Design review of a nanobody against the KH-like domain of Der

The target is the KH-like domain of Der, a GTPase involved in bacterial ribosome assembly, from Buchnera aphidicola subsp. Schizaphis graminum.

Target sequence: KKIKTSQVMKIMHKAVKKHQPPIINGRRIKLKYAHLGNSNPIEIMIHGNQVKNLSLCYKKYLKNFFYKTLKMNGTPIKIQFKETM

Starting nanobody sequence: QWQLVESGGGLVQAGGSLRLSCTASGFTYPIYGTAWYRQTAGNEREWVAFIDKGGNPAYAKSVKGRFTISRDNAKNTVYLQMNSLKPEDTAVYYCATLTRGGIGRYEFHWGQGTPVTVSS

The predicted pose of the binder on its target:
Amino acid sequence: KKIKTSQVMKIMHKAVKKHQPPIINGRRIKLKYAHLGNSNPIEIMIHGNQVKNLSLCYKKYLKNFFYKTLKMNGTPIKIQFKETM
Amino acid sequence: QWQLVESGGGLVQAGGSLRLSCTASGFTYPIYGTAWYRQTAGNEREWVAFIDKGGNPAYAKSVKGRFTISRDNAKNTVYLQMNSLKPEDTAVYYCATLTRGGIGRYEFHWGQGTPVTVSS
Repeated sequence: KKIKTSQVMKIMHKAVKKHQPPIINGRRIKLKYAHLGNSNPIEIMIHGNQVKNLSLCYKKYLKNFFYKTLKMNGTPIKIQFKETM
Repeated sequence: QWQLVESGGGLVQAGGSLRLSCTASGFTYPIYGTAWYRQTAGNEREWVAFIDKGGNPAYAKSVKGRFTISRDNAKNTVYLQMNSLKPEDTAVYYCATLTRGGIGRYEFHWGQGTPVTVSS
């Protein structure tokens, strides 16, 4: 299944709008942008501020949102989070 | 040294149109895609649109159907055509490019922004 970087960007922003990450240390955790990484398995790279503080629950929400939206039944995806300054 | 230069911002009445341009130069690695974000005072930057290397666009819900992102490879320029503008579209608009900063690294590079004001 072929996935486009534009889809990944849109899906991440849609997921955040639907359910925002929490506020930590007076500032909301921010997911800034997303793109594809490696392709076997499909790797989605999400960059943002304070992403190291995301709960397991929120990470699961994001993964499920990508699975549902991309219709990735049975196809493994990996999501990696990278801190930006 | 790389540059991103936004232009085309200004003052326009509600219902009007503007076309923003983002011209890239000096990048030593291929541009994977270009985004537009916008920012109002006191708020975080909000994603608006993205066009990937293959020319595939994506839009935020708030602008879909009104804004069109496109690319002219000959001019290294990405455009945001903004139609049916509303006062809530008032913001500073930033372009950003997705590039590889090195082996296995991907980076966003930001322009300085171009202000857009939509009066009622």

The target site has a helical part, including Thr5, Ser6, Met9, Lys10 and His13, preceded by Lys4 in a loop. Beside it, strands present Lys30, Lys32, Tyr33, His35 and Met45. Numbering is sequential along each chain and follows no antibody scheme.

Each round mutates the parent, meaning the best binder so far. All structures and outcomes are computed predictions, with nothing measured in a laboratory.

1. With methionine in place of Leu98 and valine in place of Phe108, both in CDR3, predicted affinity decreases. In the parent, Leu98 rests against target His35, and Phe108 against target Met9 and Tyr33. The variant cannot be placed reliably, so lost packing is only a likely cause.

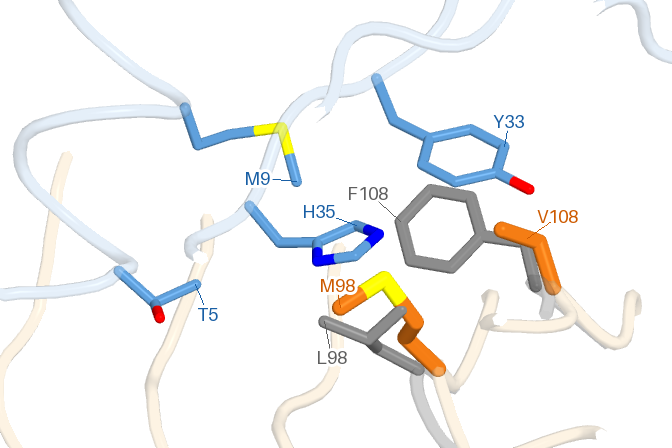
Methionine in place of Leu98 and valine in place of Phe108, overlaid on the parent's pose, with old side chains gray, new ones orange and target Met9, Tyr33 and His35 blue. In every panel, a dashed line is a polar contact in that particular model; the discussion ignores those that don't recur across predictions.

2. Aspartate in place of Tyr59 in CDR2 and phenylalanine in place of Tyr106 in CDR3 are together predicted to boost binding. Tyr59 only grazes target Lys10, whereas Asp59 forms a salt bridge and a backbone hydrogen bond with it. Either ring at 106 lies against target His35. The charge pair is a plausible explanation, though it is not tested alone. Both mutations carry forward.

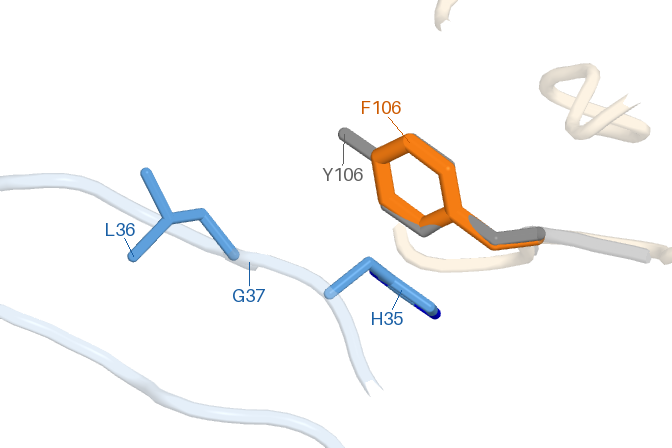
Phenylalanine in place of Tyr106, with target His35, Leu36 and Gly37.

3. CDR2 takes histidine in place of Phe50 and threonine in place of Asp52, and the modelled interface deteriorates sharply. Phe50 covers target Thr5, Ser6 and Met9, while Asp52 hydrogen-bonds to that serine. No dependable pose emerges. A more polar ring and the missing carboxylate could each loosen the hold on the helix.

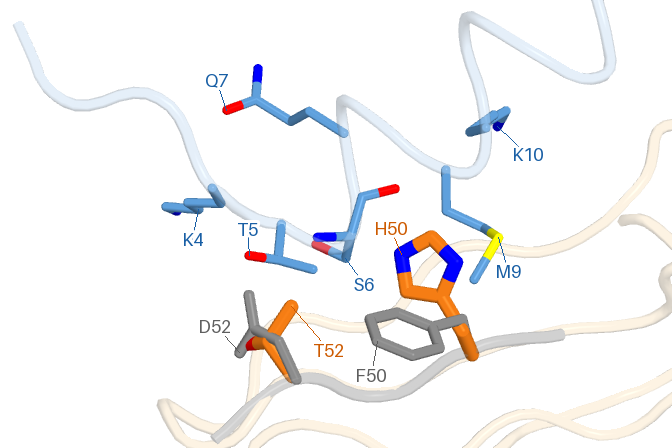
Histidine in place of Phe50 and threonine in place of Asp52, overlaid on the parent's pose beside target Thr5, Ser6 and Met9.

4. With aspartate in place of Asn56 in CDR2 and valine in place of Phe108, predicted affinity decreases greatly. The parent's Asn56 hydrogen-bonds to target Lys4 and, through its backbone, to Ser6, while Phe108 meets target Met9 and Tyr33. An acid might suit the lysine without making up for the lost ring, but the variant's placement is too uncertain to tell.

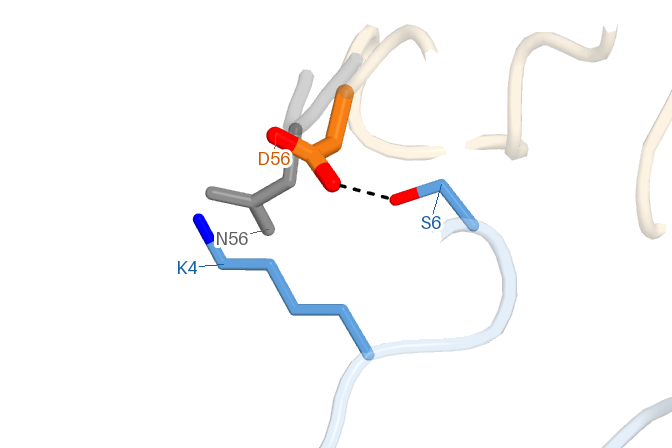
Aspartate in place of Asn56, with target Lys4 and Ser6.

5. Tyrosine in place of Pro57 in CDR2, with leucine in place of Phe106, is predicted to diminish binding. The binder adopts a different pose. Where Pro57 skims target Ser6, Tyr57 lies against the target's terminal Met85, and their backbones share a hydrogen bond. Leu106 gives up target His35 and only brushes Ser6 and Met9, so the new contacts apparently fail to replace the old.

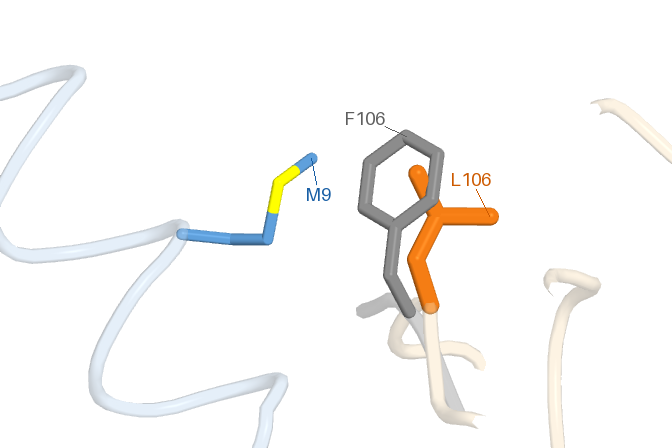
Leucine in place of Phe106 near target Met9, with the parent overlaid on the variant's pose.

6. CDR1 takes leucine in place of Tyr32, and predicted affinity increases. Neither side chain keeps a steady contact with the target, so the contacts do not explain the gain. Leu32 joins the parent.

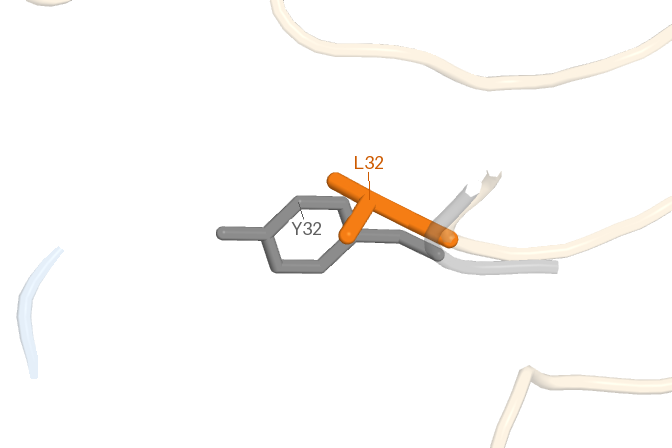
Leucine in place of Tyr32, with no target residue near enough to draw.

7. With valine in place of Phe108 as the only mutation, the modelled interface deteriorates severely. The pose shifts, and position 108 trades target Tyr33 for Thr5. Binder Phe50 picks up Tyr33, but Asn56 loses its hydrogen bond to target Lys4. Moving binder Lys64 away from the like-charged target Lys10 does not compensate. Valine seems too short here, which may also bear on rounds 1 and 4.

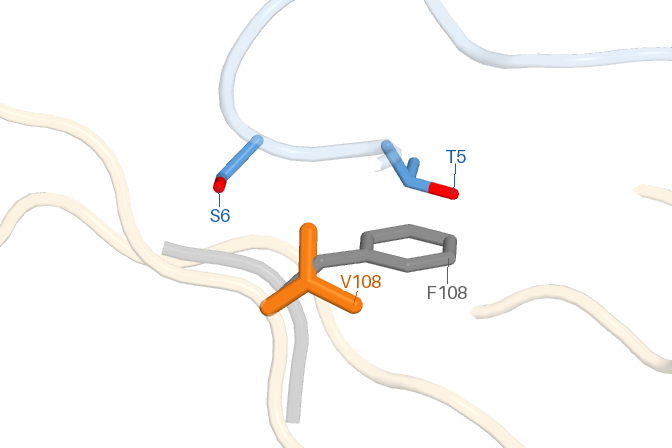
Valine in place of Phe108 near target Thr5 and Ser6, with the parent overlaid on the variant's pose.

8. Lysine in place of Asp52 is predicted to diminish binding greatly. In this parent, Asp52 makes only glancing contact with target Lys4, Thr5 and Ser6. The variant has no trustworthy pose, but a long, positive side chain plausibly crowds the start of the helix or repels Lys4.

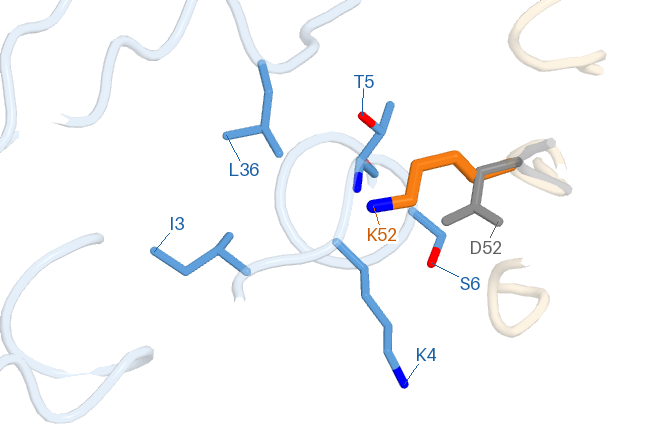
Lysine in place of Asp52, overlaid on the parent's pose beside target Lys4, Thr5 and Ser6.

9. CDR3 takes leucine in place of Phe106 and tyrosine in place of Phe108, and predicted affinity decreases steeply. The parent's rings meet target His35 and Tyr33 respectively, while the variant cannot be positioned with confidence. The cost may come from losing a flat ring at 106, burying a hydroxyl at 108, or both.

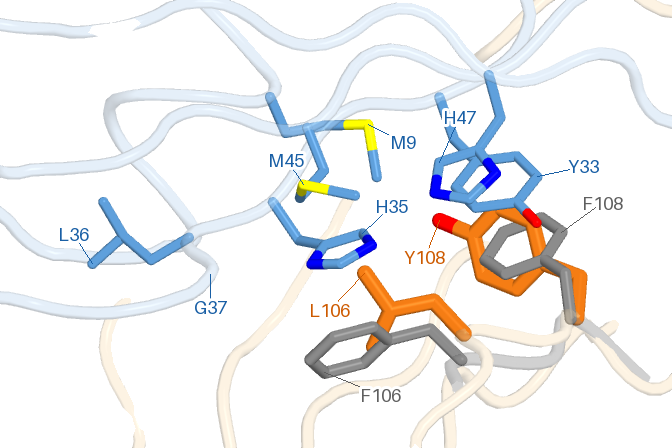
Leucine in place of Phe106 and tyrosine in place of Phe108, overlaid on the parent's pose beside target Tyr33 and His35.

10. With glycine in place of Ala58 in CDR2, the modelled interface deteriorates markedly. Alanine nestles against target Ser6 and Lys10, whereas glycine hardly reaches Ser6. Removing the methyl group probably leaves a gap and may also loosen the backbone.

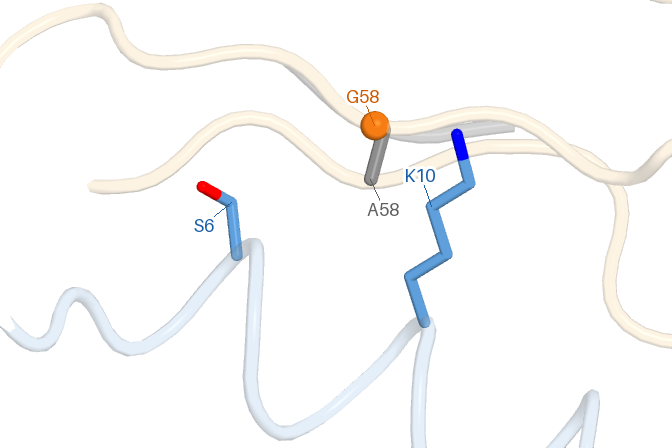
Glycine in place of Ala58, with target Ser6 and Lys10.

11. Leucine in place of Phe50 and asparagine in place of Pro57 are predicted to diminish binding substantially. No reliable pose results. Phe50 spans target Thr5, Ser6 and Met9 while Pro57 only skims Ser6, which points to the lost ring, although proline's rigidity could matter too.

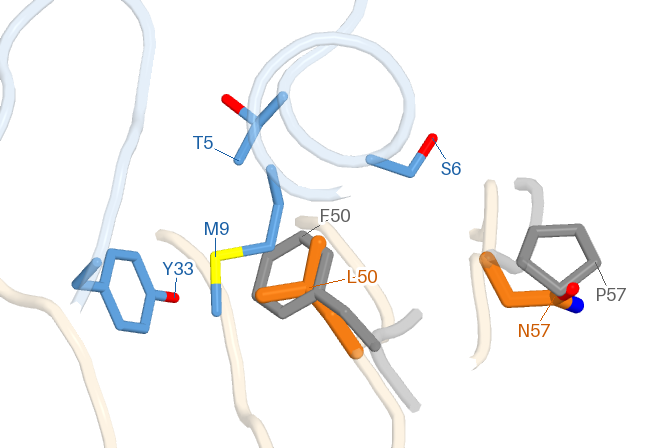
Leucine in place of Phe50 and asparagine in place of Pro57, with target Thr5, Ser6, Met9 and Tyr33.

12. With tyrosine in place of Phe106 and methionine in place of Phe108, the modelled interface improves. The restored Tyr106 keeps target His35 and also reaches Met45. Met108 preserves the contact with target Tyr33, suggesting that a long, flexible hydrophobic chain can stand in for the ring. Their contributions cannot be separated, and both carry forward.

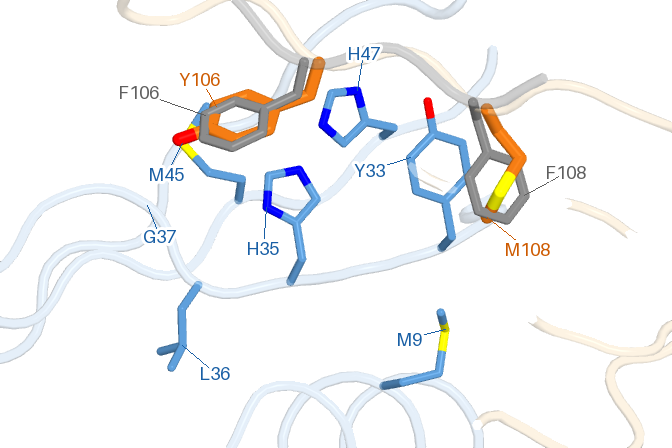
Tyrosine in place of Phe106 and methionine in place of Phe108, with target Tyr33, His35 and Met45.

13. This round puts proline in place of Phe50 and isoleucine in place of Asn56, and predicted affinity decreases sharply. In the parent, Phe50 covers the target helix and Asn56 touches target Lys4 and Ser6. The variant's pose is unresolved. Proline removes the ring and may distort the backbone, while isoleucine removes a polar group near the lysine.

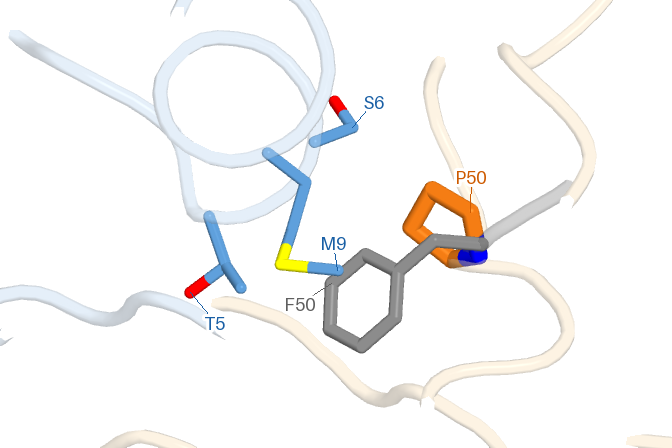
Proline in place of Phe50, with target Thr5, Ser6 and Met9.

14. Arginine in place of Ala58 is predicted to diminish binding severely. Alanine fits against target Ser6 and Lys10, and the variant finds no convincing pose. Arginine is probably too bulky for that space, and it brings positive charge toward the lysine.

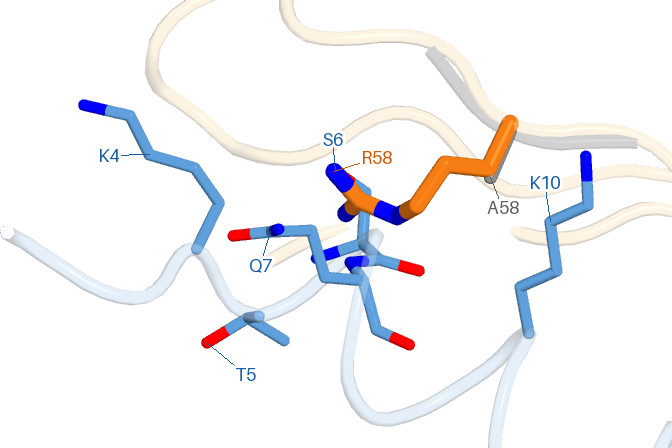
Arginine in place of Ala58, overlaid on the parent's pose beside target Ser6 and Lys10.

15. With threonine in place of Tyr106, predicted affinity decreases. Threonine retains target His35 but misses Met45. Elsewhere, binder Arg100 gains a hydrogen bond to the backbone of target Leu36, and binder Glu44 loses its packing against target Lys30. The reduced packing appears to outweigh the new bond.

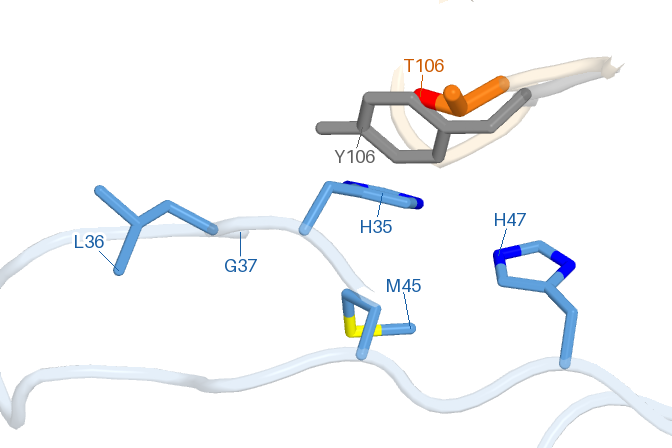
Threonine in place of Tyr106, with target His35, Leu36 and Met45.

16. Tyrosine in place of Phe50 and tyrosine in place of Asn56 leave predicted affinity essentially unchanged. Tyr50 covers target Thr5, Ser6 and Met9 as phenylalanine does. Tyr56 stays against target Lys4 but lacks the backbone hydrogen bond to Ser6. Keeping a six-membered aromatic ring at 50 may explain the tolerance. The parent is retained.

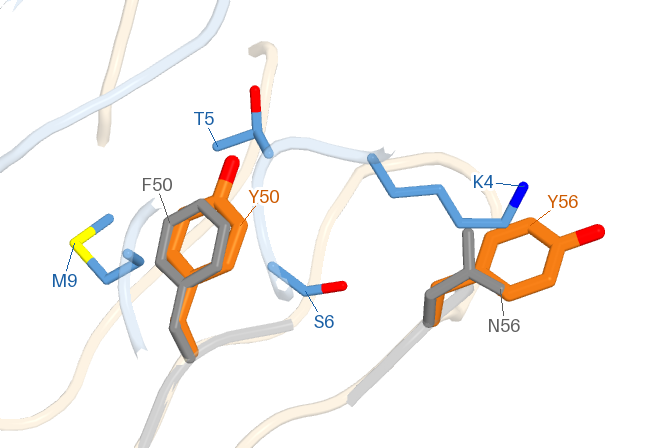
Tyrosine in place of both Phe50 and Asn56, with target Lys4, Thr5, Ser6 and Met9.

The best design in the series comes from round 12 and differs from the start by Leu32, Asp59 and Met108. Its interface is confidently modelled, and its predicted affinity is far higher than that of the start.

Final sequence: QWQLVESGGGLVQAGGSLRLSCTASGFTYPILGTAWYRQTAGNEREWVAFIDKGGNPADAKSVKGRFTISRDNAKNTVYLQMNSLKPEDTAVYYCATLTRGGIGRYEMHWGQGTPVTVSS

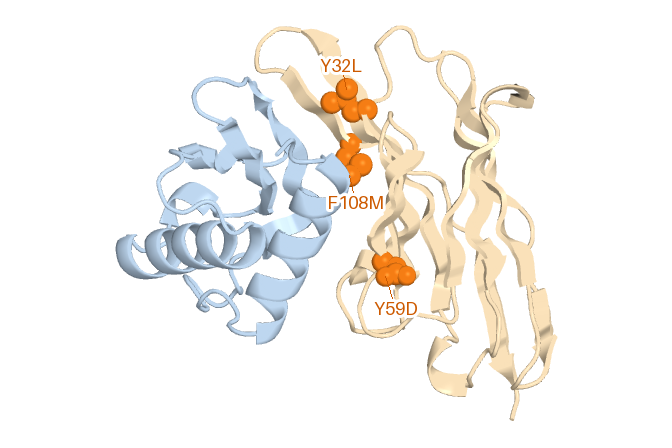
The final complex, with the target pale blue, the binder pale orange and side chains that differ from the start as orange spheres.

Against the target helix, the predictions favor phenylalanine or possibly tyrosine at binder position 50, aspartate at 52 near target Ser6, alanine at 58, and aspartate at 59 to pair with target Lys10. Position 56 appears to allow some variation. Against the strands, they favor Leu98 beside target Tyr33 and His35, an aromatic ring at 106 over His35, and methionine or phenylalanine at 108 to reach Tyr33. Leucine is preferred to tyrosine at binder position 32, for no evident reason at the interface.

Framework contacts also carry the final model, though no round tests them. Binder Trp47 lies across target Met9, Lys10 and His13, binder Tyr37 hydrogen-bonds to the backbone of target Lys32, and binder Glu44 and Arg45 engage target Lys30 through a salt bridge and a backbone hydrogen bond respectively.

The predictions argue most directly against long, positive side chains at 52 or 58 on this lysine-rich surface, glycine at 58, threonine at 106 and valine at 108. Histidine, leucine or proline at 50 and leucine at 106 also look unfavorable, though that evidence comes only from paired mutations.